The site on this tetracycline repressor-like C-terminal domain-containing protein posed a mixed chemical problem. Its helices offered alanines, methionine, leucine and tryptophan to pack against, but arginines and acidic residues bordered that surface, so a binder had to cover hydrophobic groups while accommodating charges of both signs. All structures and effects on binding described here were computed, not measured.

Target sequence: MLEQAAKIAGIEGLEGITFGRVALVANVPKSTLANLFQDREDLQLQTLRFGADAFAAALRAKMRARRGALGALKALCDAWFQLLEDEEFPGGCIVTAVAGEYRARPGAIQSLVTEYREIWRQALLSATMQAKGEGALAPNADPQQIVFEIVAFQEAAHVRTADRLRAQRAVSALIDRIQRGS

Starting binder, a 70-residue miniprotein: DEEEEEEEEEEELQVYIYFAYGVLAYMLKDNIEKPSDYAKSIMKRFLKLAEKHGFKNKELIEKVKKALKK

A model of the two together, with the target as the first chain:
């Protein structure tokens, strides 16, 4: 049920998620959904949570252990871009998609997706700051700016499918440019 | 099998170290006193992996435990 809803939401957004649509796709009575979810917004929130959790689990499965915090940063970025090509996520990252869809829609959905994105940003920032503290980055590297650019390229990859490889190359080039002794 | 699963969990621990830092930093930055269910799930998974794989950074572990008690 929620797995099918999350795939729809990844392609079409949360506004396409209704009891009728999910019941049809899941081949269950609409009354079954009405017993499980408080209302449409509850269905949307649980769909977003399920999809975000599924993407995070897949991200972990794509990770390869790397030495040092800079290696961890590279691994996080590489895994994220690999998942955009995964058939399990036919619209890419549901968090990124919903963030765009709800950018001007205050409420529970916007709050939840904002939390997911901020935790991701802070995780990247922690890895980048640790890489700087380990002496792995060029002396003038600015972790706040670096993370902003990484996230910007991740968002660009969601605007146009044709830009996915370009965005991935931009992140790789950014990381190469900020390495000490590269 | 069991060896491949253990290696995947050690790689998962590396990811969750940074996610745990991310949750703590987010809560501090936005003055969040009670973690959301999502933040709790990250912190609980981190603690489970840290215990299973003998992660030694006691400062991070204690910060996460403290945040979960709220």
């Amino acid at each position: 049920m929620l797995e099918q809803a999350a795939k729809i939401a990844g392609i079409e957004g949360l506004e396409g998620i209704t009891f009728g649509r999910v019941a049809l796709v899941a081949n269950v009575p609409k009354s079954t959904l009405a017993n499980l979810f408080q209302d449409r917004e509850d269905l949307q929130l649980q769909t977003l949570r399920f999809g975000a959790d599924a993407f995070a689990a897949a991200l972990r499965a794509k990770m390869r252990a790397r030495r040092g915090a800079l290696g961890a940063l590279k691994a996080l970025c590489d895994a994220w871009f690999q998942l955009l090509e995964d058939e399990e996520f036919p619209g890419g990252c549901i968090v990124t998609a919903v963030a765009g869809e709800y950018r001007a829609r205050p409420g529970a959905i916007q709050s939840l997706v904002t939390e997911y994105r901020e935790i991701w940003r802070q995780a990247l920032l922690s890895a980048t700051m640790q890489a700087k503290g380990e002496g792995a980055l060029a002396p003038n590297a600015d972790p706040q700016q670096i993370v902003f650019e990484i996230v910007a390229f991740q968002e660009a990859a969601h605007v146009r499918t044709a830009d996915r490889l370009r965005a991935q190359r931009a992140v790789s080039a950014l990381i190469d440019r900020i390495q000490r002794g590269s | 099998d069991e060896e491949e699963e253990e290696e995947e969990e050690e790689e998962e621990l590396q990811v969750y170290i940074y996610f745990a830092y991310g949750v703590l930093a987010y809560m501090l930055k936005d003055n969040i006193e009670k973690p959301s269910d999502y933040a709790k799930s990250i912190m609980k998974r981190f603690l489970k992996l840290a215990e299973k794989h003998g992660f030694k950074n006691k400062e991070l572990i204690e910060k996460v435990k403290k945040a979960l008690k709220k």

The first mutant, E11V+Y18F+D37Y+Y38L, came out flat in predicted affinity. Binder Val11 gave up a salt bridge to target Arg64 but added packing on Met63. Phe18 lost the tyrosine's hydrogen bond to target Gln130, Tyr37 reached Arg49, and Leu38 still met Tyr116 and Ile119. Gains and losses may have cancelled, and the parent sequence stayed.

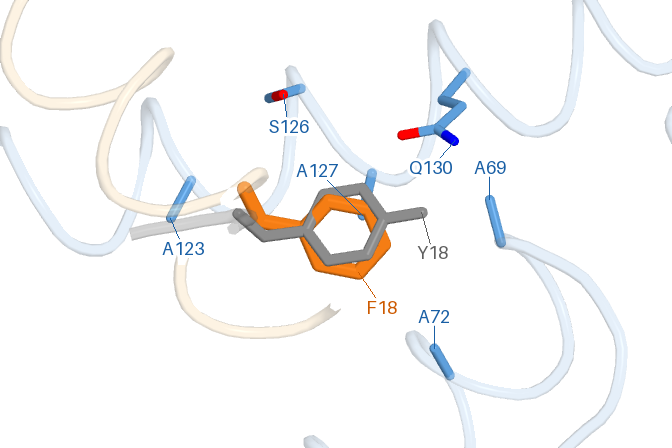
Y18F beside target Ala69, Ala72, Ala127 and Gln130, with the old side chain gray, the new one orange and target residues blue. The close-ups each come from a single predicted structure, whose polar contacts are dashed; the text goes by what most predictions agree on, which may be fewer bonds.

For this binder, E12L+A25L+D37N+Y38M was predicted to hinder binding severely, leaving no reliable docked structure. Binder Glu12 had paired with target Arg60, Ala25 had rested on Gln122, and Tyr38 on Tyr116 and Ile119. Losing the charge pair or crowding position 25 could have been responsible, but the swaps were not separated.

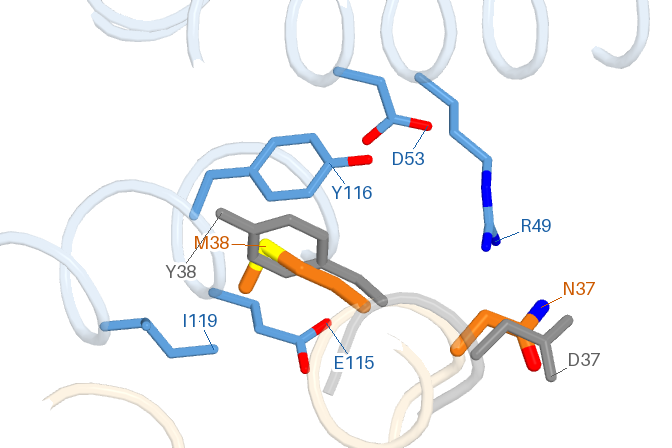
Y38M and D37N overlaid on the parent's pose, near target Arg49, Tyr116 and Ile119.

The V15A mutant's computed affinity decreased sharply, and its placement became uncertain. Binder Val15 had packed against target Met63. Alanine removed two methyl groups, which may have left too little hydrophobic contact in this particular sequence.

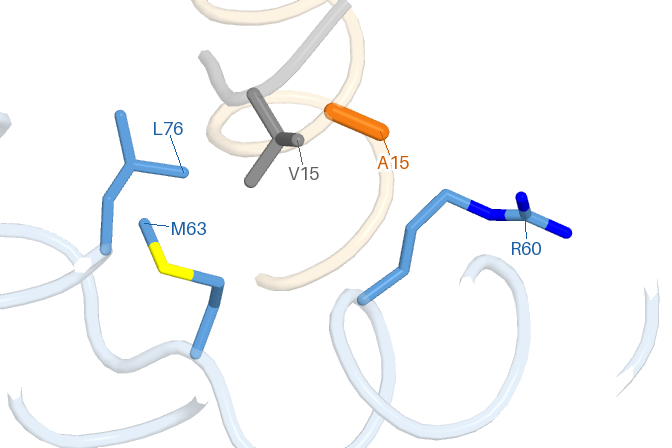
V15A overlaid on the parent's pose, near target Arg60, Met63 and Leu76.

E11Q+F19Y+V23G+K29I, within the binding region, strongly disfavored binding in the prediction, with no dependable pose. It removed the charges that paired binder Glu11 with target Arg64 and binder Lys29 with target Glu118. It also added a hydroxyl to the ring touching target Trp120 and replaced the valine on Ile119 with helix-weakening glycine. Any of these could have contributed.

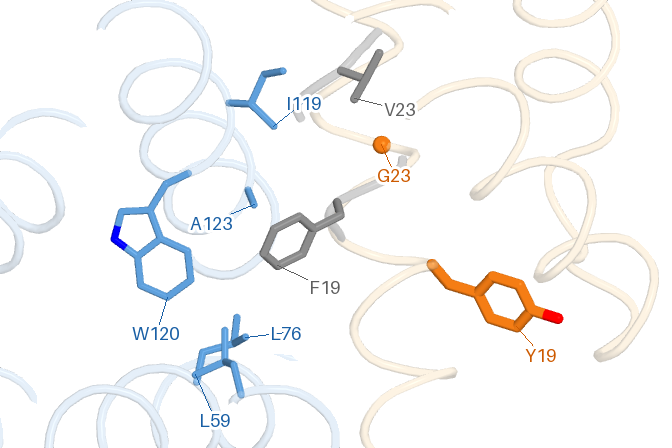
F19Y and V23G overlaid on the parent's pose, near target Ile119, Trp120 and Ala123.

With Q14R, predicted affinity went far up, and this mutant became the parent sequence. Binder Gln14 had hydrogen-bonded to the backbone of target Arg66 and touched Ala72. Arginine bonded to the Ala65 backbone instead and lay against Ala65 and Arg67, despite the latter's like charge. Binder Val15 and Phe19 both gained target Leu76, and Phe19 also gained Met63, while Tyr18 lost its hydrogen bond to Gln130. Gripping the loop seemed to reseat the helix on the hydrophobic patch.

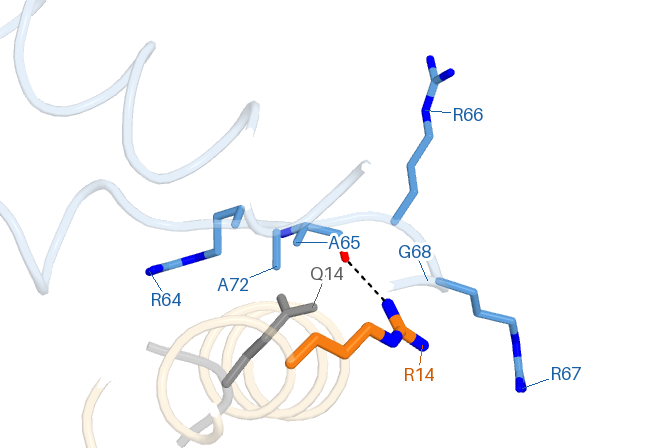
Q14R beside target Ala65, Arg66, Arg67 and Ala72.

For this new parent, Y16I was expected to hinder binding badly, and no convincing complex emerged. Binder Tyr16 had packed on target Arg60 and hydrogen-bonded to it. Isoleucine had neither the hydroxyl nor the reach, which may have mattered in this background.

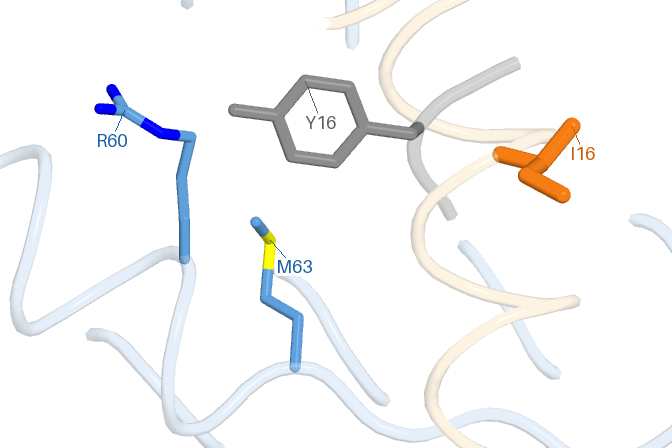
Y16I overlaid on the parent's pose, near target Arg60 and Met63.

The modelled affinity of E11D+E12A+Y18R+A25H fell steeply, again without a trustworthy pose. Binder Glu11 had held the target's Arg64–Ala65 loop, whereas Glu12 had only grazed it. Tyr18 had spanned target Ala69, Ala72, Ser126, Ala127 and Gln130, a largely apolar surface that probably suited arginine poorly. Histidine at 25 also added bulk against Gln122.

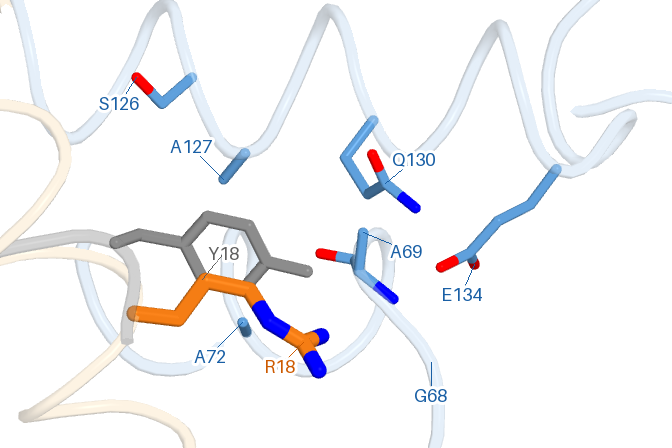
Y18R overlaid on the parent's pose, near target Ala69, Ala72, Ala127 and Gln130.

F19L+Y21K+N31G+S41K favored binding in the prediction and was carried forward. Binder Lys41 formed a salt bridge with target Asp53, which serine had not reached, and Lys21 packed on Ser126, which tyrosine had only brushed. Leu19 kept target Met63 and Leu76 but lost Trp120 and Ala123, and Gly31 made no lasting contact. Binder Tyr16 also lost its hydrogen bond to Arg60. The new charge pair was a plausible, though unisolated, source of the gain.

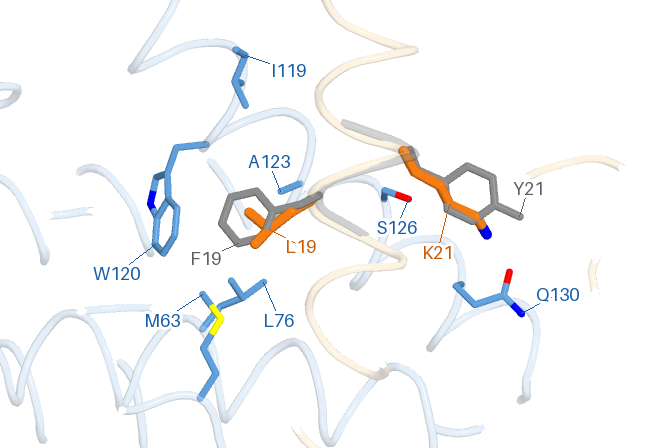
F19L and Y21K near target Met63, Leu76, Trp120 and Ser126.

E8I+E10I+V15A+Y16I moved predicted affinity up and became the parent sequence. Binder Ile8 still packed on target Arg64, without the salt bridge, and Ile10 made no stable contact. Ala15 retained target Met63 and Leu76, while Ile16 kept Arg60 but released Met63. Binder Leu19 now reached Trp120 and Ala123, and Glu11 regained a backbone hydrogen bond to Ala65.

V15A and Y16I had each been very damaging alone in earlier parents, so their effects evidently depended on context. Perhaps smaller side chains at 15, 16 and 19 together let the helix settle closer, and the tyrosine's hydrogen bond was by then already gone.

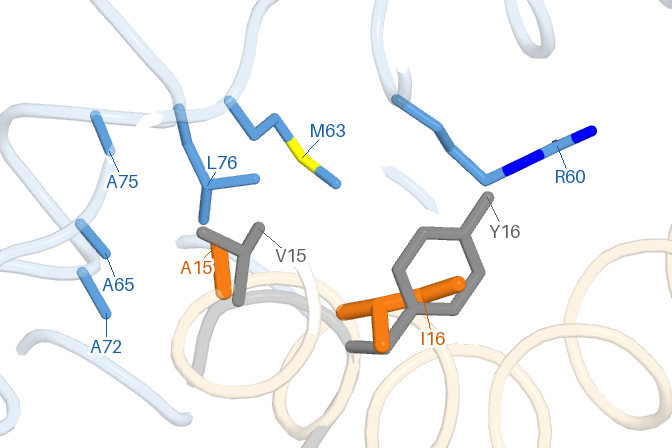
V15A and Y16I beside target Arg60, Met63 and Leu76.

For this binder, K21P+A25L+I42A+R45G was computed to hinder binding heavily, with no reliable docking. Binder Lys21 and Ala25 had touched target Ser126 and Gln122, while Ile42 and Arg45 had been marginal contacts. Proline in the middle of the main binding helix was the obvious suspect, although the other swaps could have added crowding or weakened the second helix.

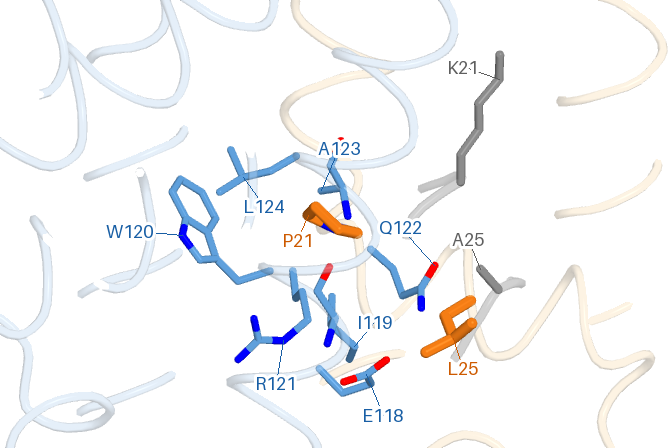
K21P and A25L overlaid on the parent's pose, near target Ile119, Gln122 and Ala123.

The E11Y+A15M+Y38M+A39H mutant's predicted affinity dropped greatly, and its pose was unresolved. Larger residues replaced binder Glu11 on the target loop, Ala15 against Met63 and Leu76, and Ala39 near Glu115 and Ile119. Methionine also replaced Tyr38, whose ring had covered target Ala52, Asp53, Ala56, Tyr116 and Ile119. Crowding and lost ring packing were both plausible causes.

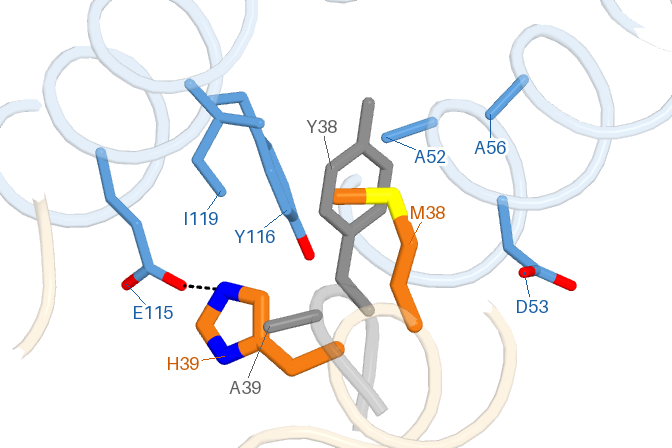
Y38M and A39H near target Ala52, Asp53, Tyr116 and Ile119.

K29N, at the edge of the binding region, strongly disfavored modelled binding and left no credible pose. Binder Lys29 had formed a salt bridge with target Glu118. Asparagine, neutral, shorter and a poorer helix former, presumably could not hold that end of the interface.

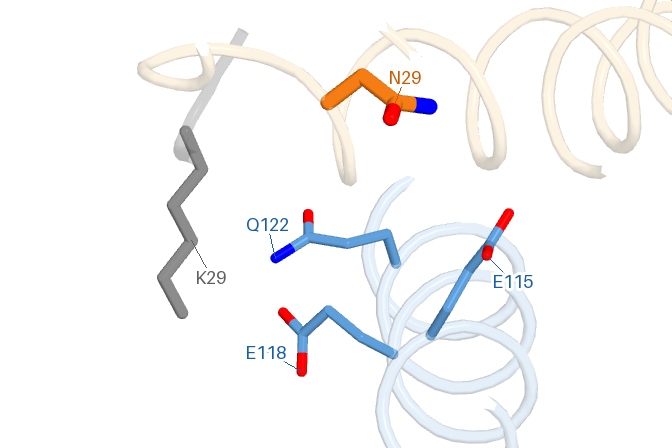
K29N overlaid on the parent's pose, near target Glu115, Glu118 and Gln122.

With K70R, predicted affinity stayed essentially flat, and the parent sequence was retained. Neither lysine nor arginine at the binder's C-terminus made lasting contact with the target.

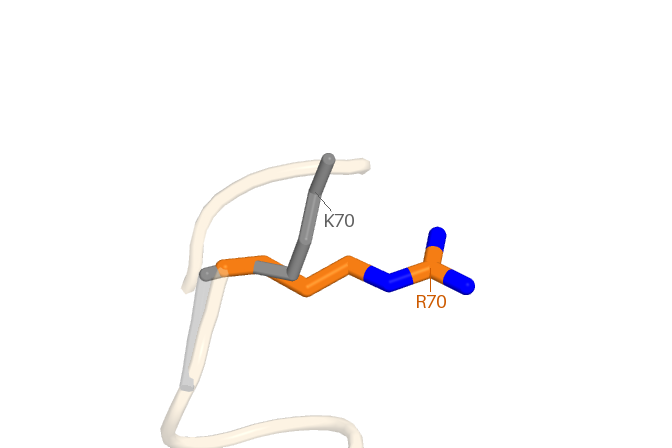
K70R, with no target residue close enough to be drawn.

For this binder, E11D+R14E+A15V+K29Q was predicted to hinder binding, though the complex still formed. Binder Glu14 lost arginine's hydrogen bond to the target Ala65 backbone, and Asp11 also lost its backbone bond there. Val15 added contact with target Ala72, while Leu19 slipped off Met63 and Ala123. Gln29 replaced the salt bridge with hydrogen bonds to target Glu118 and Gln122, suggesting that a long neutral side chain could partly substitute. A looser hold on the loop may explain the decline.

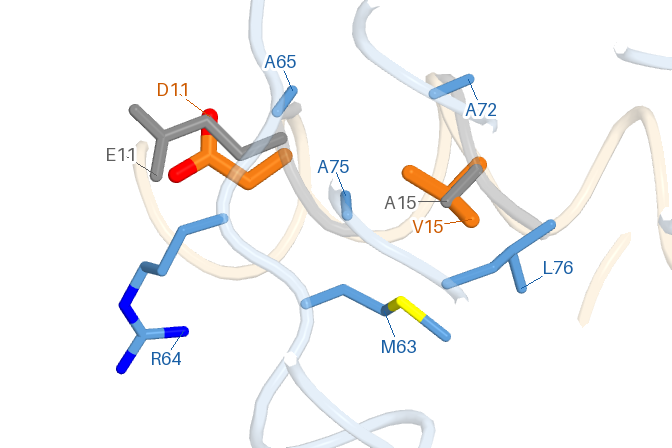
A15V and E11D beside target Met63, Arg64, Ala65 and Leu76.

The computed affinity of I8A+K29N+K40R+K66E decreased drastically, with no dependable complex. Binder Ile8 had packed on target Arg64, while Lys40 and Lys66 had no steady partners. K29N, which removed the charge pair with target Glu118, had been enough to cause such a loss alone in the same parent.

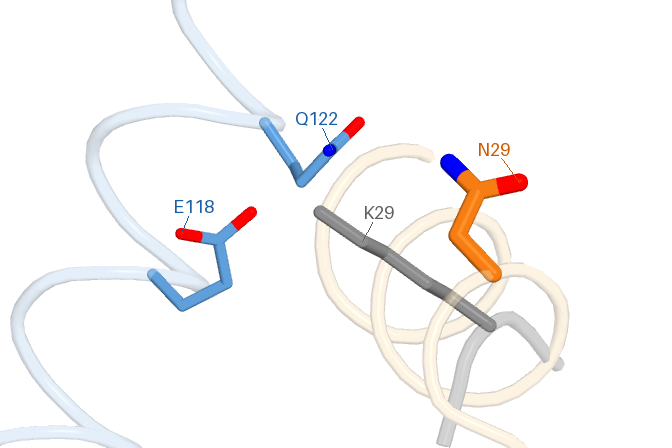
K29N near target Glu118 and Gln122.

The best design therefore carried E8I+E10I+Q14R+V15A+Y16I+F19L+Y21K+N31G+S41K. It was predicted to bind far better than the start, with a confidently modelled interface.

Final binder: DEEEEEEIEIEELRAIIYLAKGVLAYMLKDGIEKPSDYAKKIMKRFLKLAEKHGFKNKELIEKVKKALKK

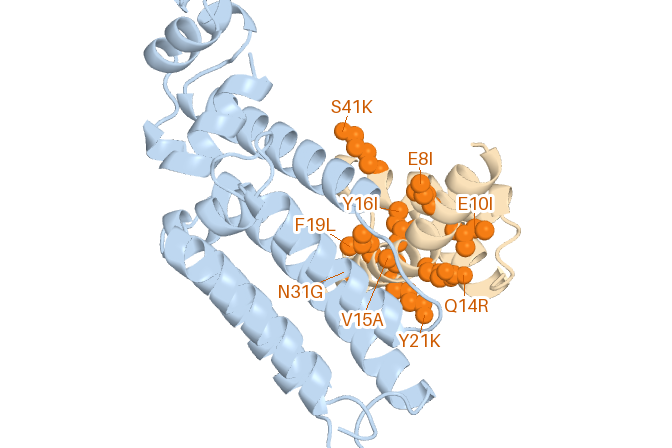
The final complex, with the target pale blue, the binder pale orange and side chains that differ from the start as orange spheres.

Overall, the predictions favored a helix with a hydrophobic center and polar anchors at both ends. The clearest evidence, from single swaps, was for binder Arg14 bonding to the target's Ala65 backbone and binder Lys29 pairing with target Glu118. Between them, compact apolar residues at 15, 16 and 19 worked as a set against target Arg60, Met63, Leu76 and Trp120, although trimming 15 or 16 alone in earlier parents was costly. The best design also kept a ring at 18 over target Ala69, Ala72 and Ala127, and Val23 and Tyr26 on target Ile119. On the binder's second helix, it used Tyr38 against target Tyr116 and Lys41 against Asp53.

The predictions argued against asparagine at 29. Less certainly, because these came in groups, they disfavored an acid at 14, arginine at 18, proline or glycine within the binding helix, methionine at 38, and bulky side chains at 15 or 25.